# Nanobody Changes Against an HTH araC/xylS-Type Domain

The target is an HTH araC/xylS-type domain-containing protein from Gammaproteobacteria.

Target sequence, numbered sequentially: MNKLTEVLLVELIRMNFGQRDDTALLRALADKHIAKALQLMHDNPAKAWSLDTLASEVGMSRAGFAKRFKQRVEYSMFDYLTQLRLQRAQALLEDTELPLYEIASRVGYASDLAFTRTFKKRLGFTPTAYRKTVREKHAQGR

Starting nanobody, also numbered sequentially: EVQLVESGGGVVQPGGSLRLSCVASRIIIRNSWMAWYRQTPGNQRDWLATISPGSIGFYADSVKGRFTVSRDNAKNTVYLQMNSLRPEDTALYYCRDLWRLYWGQGTLVTVSS

The predicted pose of the binder on its target:
């Protein structure tokens, strides 16, 4: 049924993998359990995913899932989810006027404080500073 | 193996300038968030600057106006231009791929008279 749908999912996952060798990405996606886990996270990054909930959804033990995910994806599940959420938040900060609490909720953080702390810890600056700087660059003609 | 290699460190007098480079191998950094940190003995690494995939720079207050981060995607390289250097800028300087969580090996900058 859906080679186009599969192609779109692969492209979204490639964006979160960064610019790794496509061979590594294709090997990860050939593992049906890991591919399903990645699809679930990309379809609903805001859901409170844990090793337990993802492992259950794909029919694996928690320990087996954690090991295989790290082996195939080369990130822990938590690090992958964090990167996915922050990538989505960055786009919302650039493209919308949504307040921080709304962005935090849409990407899966319980509060704008939790979101801001994670964003700053990973990127070095706050979501507010990010949005301000992007707006200033656009005002300068890019 | 993915590597980030910093270079361009050295000894300069206060008020001087240095340009650090960070070259990536085995990954293409064009779409990555890249950052510079520094570390003095006995302290945690301090964030200095981040450059977005769109080449927008973000800076810590301690270096804003003196340091500029930039990138050359054709060379798979990120730069840190450091001007008006002070003795307190003496540190080991690291680049980092924030998306993939890789660190470089570091390059030493010493600012002394």
């Amino acid at each position: 049924m859906n080679k186009l749908t599969e192609v779109l999912l692969v492209e979204l996952i490639r964006m979160n993998f960064g610019q790794r060798d496509d061979t590594a990405l294709l090997r990860a996606l050939a593992d049906k359990h890991i591919a399903k886990a990645l699809q679930l996270m990309h379809d609903n990054p805001a859901k409170a995913w844990s090793l337990d909930t993802l492992a259950s959804e794909v029919g694996m033990s928690r320990a087996g899932f954690a090991k295989r995910f790290k082996q195939r994806v080369e990130y822990s599940m938590f690090d992958y989810l964090t990167q996915l959420r922050l990538q989505r938040a960055q786009a919302l900060l650039e493209d919308t006027e949504l307040p921080l609490y709304e962005i935090a909720s849409r990407v899966g953080y319980a509060s704008d404080l939790a979101f801001t702390r994670t964003f700053k810890k990973r990127l070095g600056f706050t979501p507010t500073a990010y949005r301000k700087t992007v707006r200033e660059k656009h005002a300068q003609g890019r | 193996e993915v590597q980030l290699v910093e270079s361009g460190g050295g000894v300069v007098q206060p008020g001087g300038s240095l340009r650090l480079s960070c070259v990536a191998s085995r990954i293409i950094i064009r779409n990555s968030w890249m950052a510079w940190y520094r570390q003095t003995p006995g302290n945690q690494r301090d964030w200095l600057a981040t450059i977005s995939p769109g080449s927008i720079g973000f800076y810590a207050d301690s270096v804003k106006g003196r340091f500029t981060v930039s990138r050359d995607n054709a060379k798979n390289t990120v730069y840190l231009q450091m001007n008006s250097l002070r003795p307190e800028d003496t540190a080991l300087y690291y680049c980092r791929d924030l998306w993939r969580l890789y660190w470089g090996q570091g390059t030493l900058v010493t600012v002394s008279s």

Every structure and effect described here was computed by a structure prediction model; no one has measured binding.

## T50F and F58L

This variant changes two CDR2 residues of the starting design, which serves as the first reference. Together, T50F and F58L are predicted to be strongly harmful, and the reference stands. In the reference, T50's side chain hydrogen-bonds to the backbone of the target's L123 and touches its F125, while F58 lies against the target's F125, Y130 and T133. With both changes, the model no longer settles on a dependable complex. One likely factor is that phenylalanine cannot replace threonine's hydrogen bond, though the two changes are not separated.

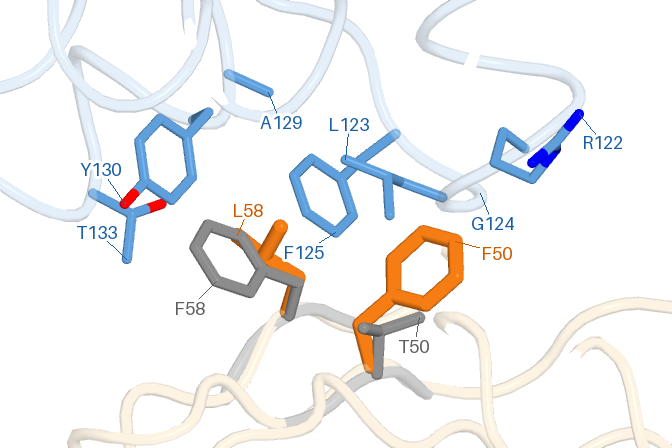
T50F and F58L laid onto the earlier design's pose, with the old side chains in gray, the new ones in orange and target residues including L123, F125 and Y130 in blue. Only one of the repeated predictions is pictured each time, with dashes for its possible hydrogen bonds; the description keeps to bonds found in a majority of the models.

## W99Y and L101I

Both changes fall in CDR3, and the pair is predicted to be strongly harmful, so the reference is kept. W99 reaches the target's N16, Q83 and Q87, with a side-chain hydrogen bond to N16's backbone and a backbone hydrogen bond to Y75. L101 rests on the target's D79 and R122. The variant has no reliable predicted placement, so its new contacts cannot be read. Tyrosine is still aromatic and isoleucine still greasy; the contacts alone do not explain so large a loss.

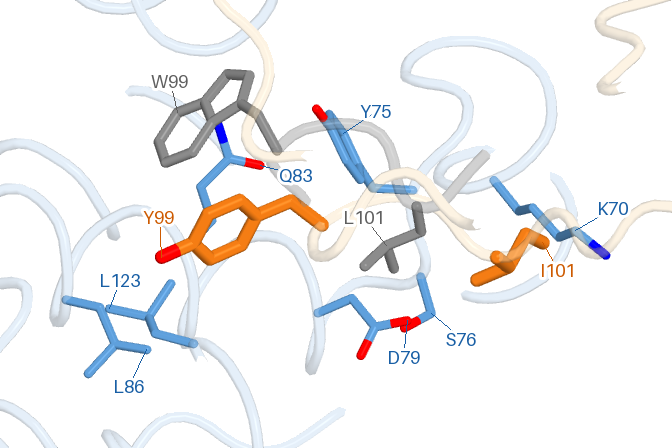
W99Y and L101I beside target residues including Y75, D79, Q83 and L123.

## F58S and L98F

Here F58 in CDR2 becomes a small polar residue and L98 in CDR3 a larger aromatic one. The combination is predicted to be strongly harmful, and the reference is unchanged. F58 covers the target's F125, Y130 and T133; L98 touches its L123. The model finds no trustworthy arrangement for the variant. Serine probably makes a poor substitute for phenylalanine against F125 and Y130, but L98F may share the blame.

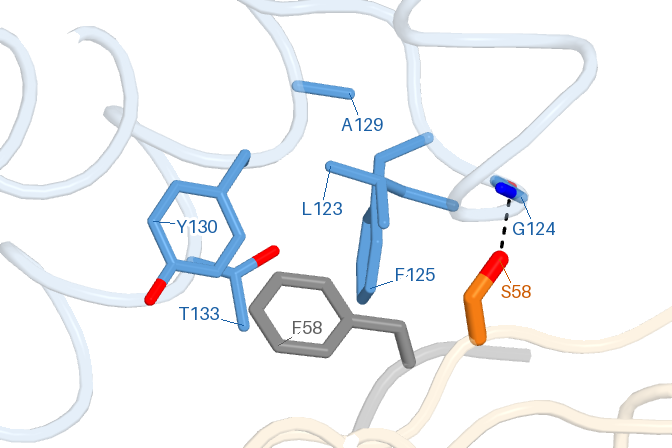
F58S near the target's L123, F125, Y130 and T133.

## I28N and R100I

Changing I28 in CDR1 and R100 in CDR3 is predicted to be harmless: the variant comes out about level with the reference, which stays in place. I28 contacts the target's Q19 and hydrogen-bonds to it through its backbone. N28 keeps a backbone-to-backbone bond with Q19. R100 lies against the target's G18 and Q19, whereas I100 moves to R20 and Y75. The retained bond and the replacement contacts may be why little is lost, though opposing effects could also cancel.

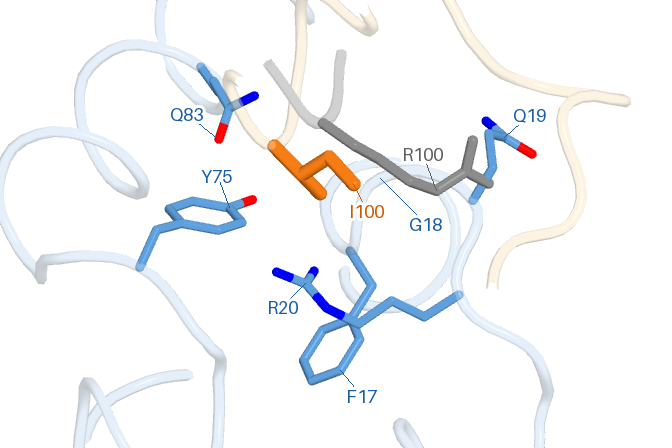
R100I near target residues including G18, Q19, R20 and Y75.

## T50W and R100W

A tryptophan replaces T50 in CDR2 and another replaces R100 in CDR3. The reference survives this variant, whose changes are predicted to be strongly harmful. T50 supplies the hydrogen bond to the backbone of the target's L123, and R100 touches the target's G18 and Q19. No dependable complex is predicted with both tryptophans present. Their bulk may be hard to fit, but the result cannot be assigned to either position.

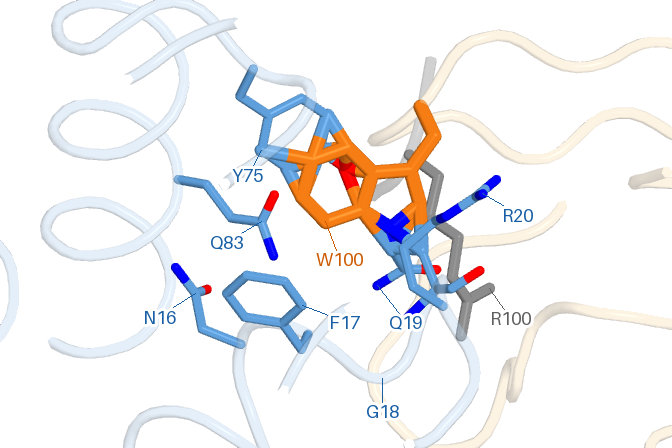
R100W near target residues including F17, G18, Q19 and Y75.

## I28T and L98G

This variant makes CDR1 residue 28 more polar and removes the side chain at CDR3 residue 98. The pair is predicted to be strongly helpful, and T28 and G98 both enter the new reference.

I28's contacts with the target's Q19 give way to T28 against R20, and L98's contact with L123 shrinks to a slight one between G98 and R122. The binder also shifts. W99 gains contact with the target's L86 and a backbone hydrogen bond to R122, losing its backbone bond to Y75, while R100 gains a hydrogen bond to Y75. N31 and R100 lose contact with Q19. A smaller residue at 98 may allow this new placement, but the benefit belongs to the pair.

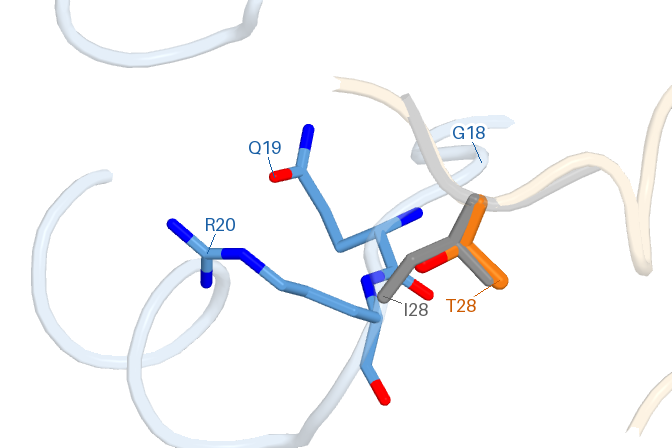
I28T with the old binder laid onto the new pose, beside the target's G18, Q19 and R20.

## R30Y and T50M

R30 sits in CDR1 and T50 in CDR2. Changing both is predicted to be strongly harmful, leaving the reference as it was. R30 makes only a slight contact with the target's Q19, while T50 hydrogen-bonds to L123's backbone and touches F125. The variant's predicted complex is too uncertain to interpret. Methionine lacks the hydroxyl that threonine offers, a plausible cost, although R30Y is not tested separately.

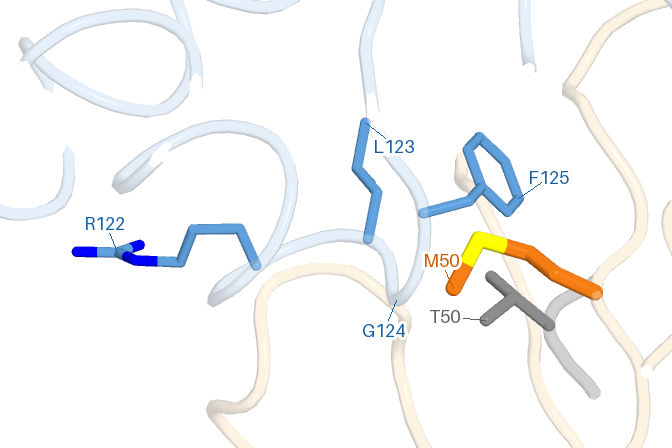
T50M near the target's R122, L123, G124 and F125.

## G57N and G98Q

Two glycines, G57 in CDR2 and G98 in CDR3, acquire polar side chains. The outcome is predicted to be strongly harmful, so both glycines remain in the reference. G57's slight contact with the target's K137 becomes an equally slight one with T133. Q98 gains more: contact with R122 and L123, plus a side-chain hydrogen bond to L123's backbone. Yet the binder shifts, and W99's backbone bond to R122 and R100's bond to Y75 disappear. The larger side chain at 98 may disturb the reference placement, outweighing its own contacts.

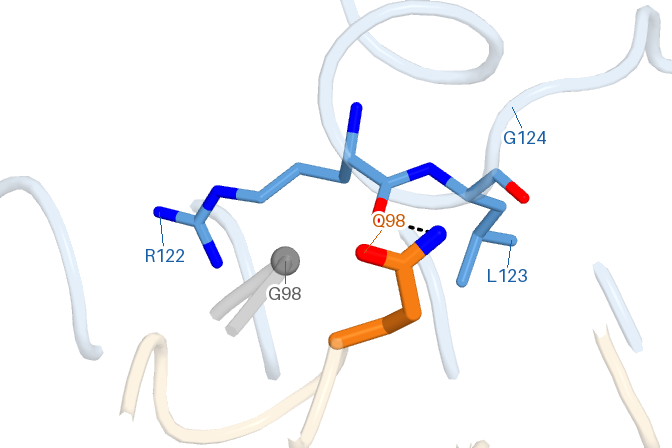
G98Q near the target's R122, L123 and G124.

## N31D and G98T

N31 in CDR1 gains a negative charge, and G98 in CDR3 gains a modest side chain. This variant is predicted to be harmful, and the reference holds. N31's slight contacts with the target's M15 and G18 vanish, while T98 makes only slight contacts with R122 and L123. The binder moves again: R100 gains a side-chain bond to M15's backbone, but W99 loses its backbone bond to R122 and T28 leaves R20. As with Q98, added bulk at 98 is a possible cause, though N31D came along with it.

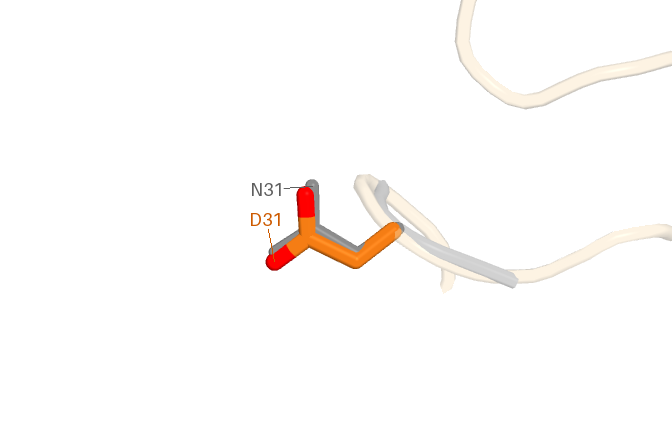
N31D with the old binder laid onto the new pose; no target residue is close enough to be drawn.

## R100D and L101E

Two neighboring CDR3 residues become acidic. Despite their apparent charge match with the target, the changes are predicted to be harmful, and neither is adopted. D100 keeps R100's contact and hydrogen bond with the target's Y75 and adds a salt bridge to R20. E101 exchanges L101's contact with R122 for a salt bridge to the same residue. The binder shifts, with T28 leaving R20 but forming a backbone-to-backbone bond with Q19. These contacts do not explain the decline; new salt bridges evidently do not guarantee a better prediction.

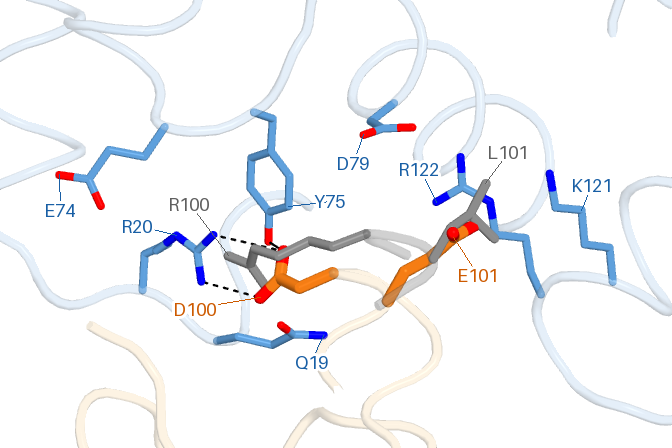
R100D and L101E near target residues including R20, Y75, K121 and R122.

## W33Y and R96K

W33 lies in CDR1 and R96 in CDR3. Replacing both is predicted to be helpful, and Y33 and K96 join the reference. Y33 retains W33's contacts with the target's Q90, L123 and F125, loses Y130, and gains a hydrogen bond to Q90. K96 turns R96's slight contact with K121 into a side-chain hydrogen bond to K121's backbone. R100's bond to Y75 is lost. The two new polar contacts may account for the gain, but their shares are unknown.

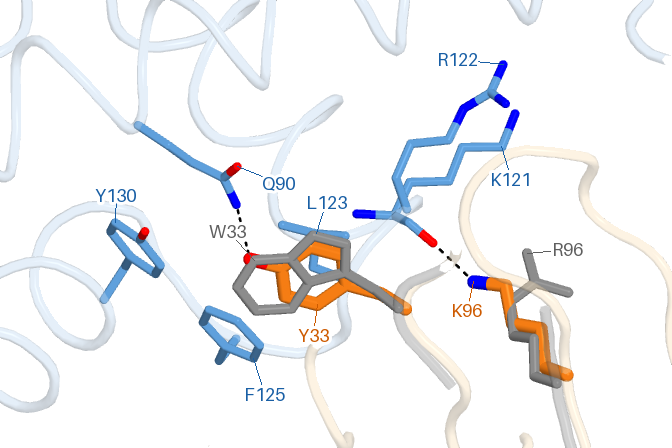
W33Y and R96K near target residues including Q90, K121, L123 and Y130.

## K96N and L101F

These CDR3 changes shorten the side chain at 96 and enlarge the one at 101. They are predicted to be harmful together, so K96 and L101 stay. N96 gives up K96's hydrogen bond to the backbone of the target's K121, keeping only a slight contact with R122. F101 holds on to R122 and adds K121, and Y33 gains contact and a hydrogen bond with Y130. The shorter side chain's lost bond may outweigh those additions.

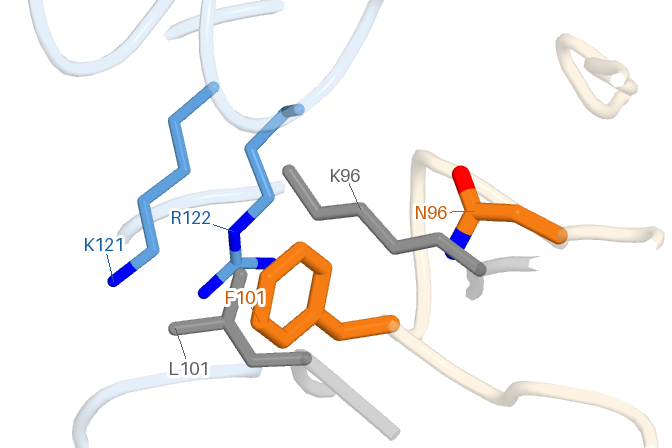
K96N and L101F near the target's K121 and R122.

## T50L and R100G

T50 in CDR2 becomes greasy, and R100 in CDR3 loses its side chain. The pair is predicted to be strongly harmful; the reference carries on unchanged. T50 still provides the hydrogen bond to the backbone of the target's L123, and R100 lies against Y75. The model offers no dependable complex for the variant. Leucine cannot make threonine's side-chain hydrogen bond, a likely handicap, but R100G also removes a contact.

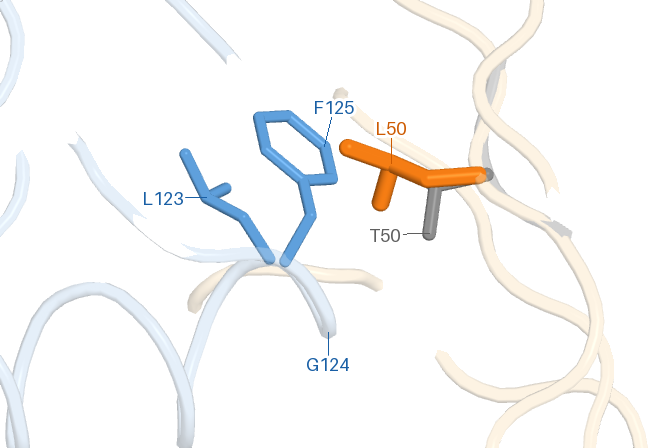
T50L laid onto the earlier design's pose, near the target's L123, G124 and F125.

## Y33W and L101G

This variant restores tryptophan at CDR1 residue 33 and strips the side chain from CDR3 residue 101. It is predicted to be strongly harmful, so the reference keeps Y33 and L101. W33 retains the hydrogen bond to the target's Q90 and the contacts with Q90, L123 and F125, and even regains Y130. G101, by contrast, loses L101's contact with R122. That missing side chain is a plausible cause, though the pairing leaves it unproven.

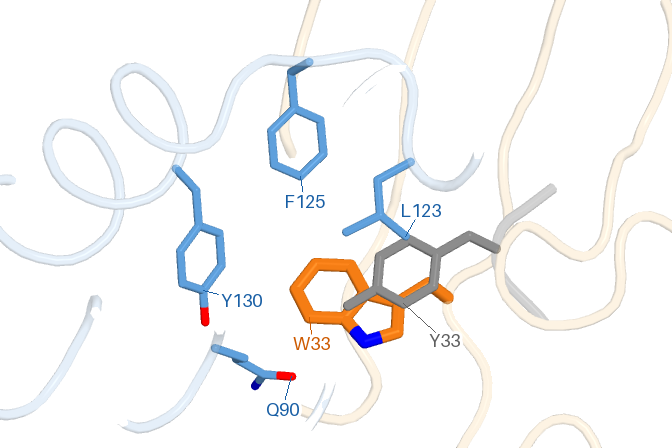
Y33W near the target's Q90, L123, F125 and Y130.

## F58I and R100K

F58 in CDR2 becomes isoleucine, and R100 in CDR3 becomes lysine, preserving its positive charge. The result is predicted to be harmful, and neither change is kept. I58 preserves contact with the target's F125, Y130 and T133. K100 stays on Y75 and gains hydrogen bonds to Q83 and to the backbones of N16 and F17. Elsewhere, Y33 loses its bond to Q90 and K96 its bond to K121's backbone. Those losses may offset the gains, without showing which change causes them.

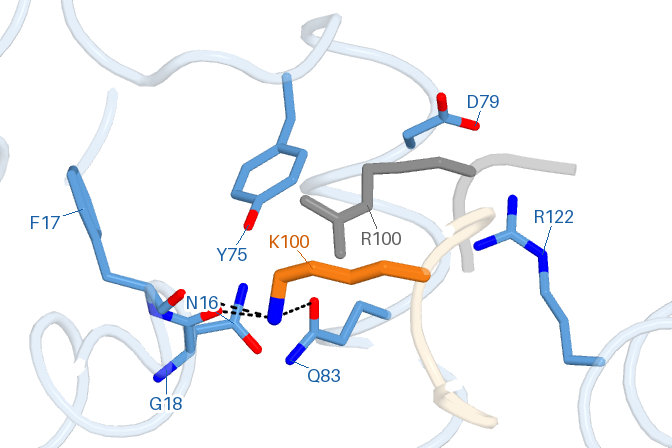
R100K near target residues including N16, F17, Y75 and Q83.

## F58A and L101A

Both F58 in CDR2 and L101 in CDR3 shrink to alanine. The variant is predicted to be strongly harmful, leaving the reference intact. A58 still touches the target's F125 but loses Y130 and T133; A101 no longer holds R122. K96's bond to K121's backbone also goes, while I56 gains contact with T133 and V134. Alanine is probably too small to fill either role, though the effects cannot be divided.

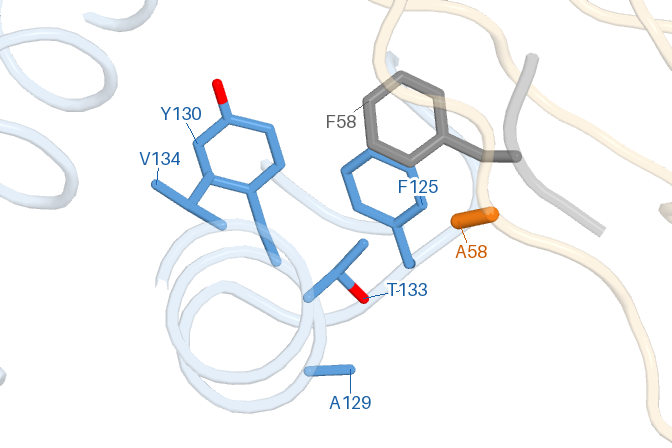
F58A near target residues including F125, Y130, T133 and V134.

## F58I and W99T

F58I returns, now beside a change of W99 in CDR3 to a small polar residue. The combination is predicted to be helpful, and I58 and T99 enter the reference.

I58 keeps the target's F125 and Y130 but gives up T133. W99's contacts with Q83, L86, Q87 and L123 are replaced by T99's with Y75 and Q83, including a hydrogen bond to Q83; the backbone bond to R122 remains. As the binder shifts, R30 forms a salt bridge with D22 and N31 a backbone bond to Y75, while Y33 loses contact with Q90 and F125. The new polar and charged contacts may compensate for the lost aromatic surface.

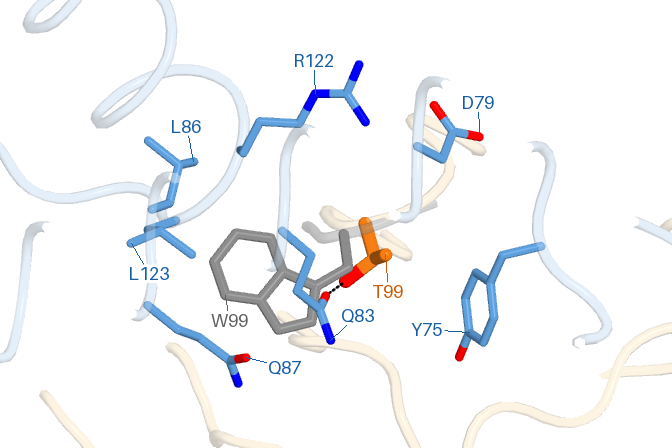
W99T near target residues including Y75, Q83, Q87 and R122.

## The Best Design

The variant with F58I and W99T is the best overall, and is predicted to be far better than the starting design. It carries six changes: I28T, W33Y, F58I, R96K, L98G and W99T.

Final nanobody sequence: EVQLVESGGGVVQPGGSLRLSCVASRITIRNSYMAWYRQTPGNQRDWLATISPGSIGIYADSVKGRFTVSRDNAKNTVYLQMNSLRPEDTALYYCKDGTRLYWGQGTLVTVSS

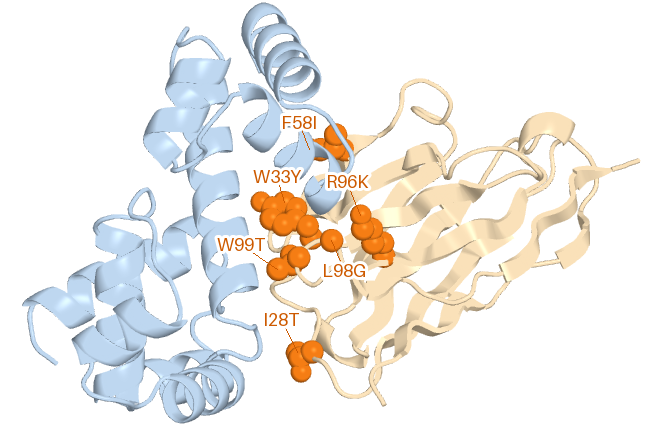
The whole final complex, with the target in pale blue, the binder in pale orange and the side chains that differ from the start as orange spheres.

## What This Target Wants From a Binder

The predictions favor a binder that combines greasy contacts with well-placed polar ones. In CDR2, they favor T50, whose side chain bonds to L123's backbone: phenylalanine, tryptophan, methionine and leucine all accompany large losses, though always with a second change. Position 58 needs a greasy side chain broad enough to cover the target's F125 and Y130. Isoleucine can serve, while serine and alanine appear only in strongly harmful pairs; so does leucine, which cautions against treating all greasy residues as equal.

In CDR1, tyrosine at 33 suits the target's Q90, and R30 can pair with its acidic D22. In CDR3, lysine at 96 can reach K121's backbone, and threonine at 99 can bond to Q83. Glycine is favored at 98: glutamine and threonine add contacts there yet accompany losses. Leucine at 101 lies against K121 and R122, and none of its five replacements, greasy, acidic or absent, appears in a successful variant. Arginine at 100 is the safest choice tried, although isoleucine was harmless in the starting context.

The predictions therefore advise against bulk at 98, loss of the side chain at 101, and greasy replacements for T50. They also warn against counting contacts: several variants gain hydrogen bonds or salt bridges and still fare worse. Because every variant carries two changes, these preferences are inferences about positions, not isolated effects.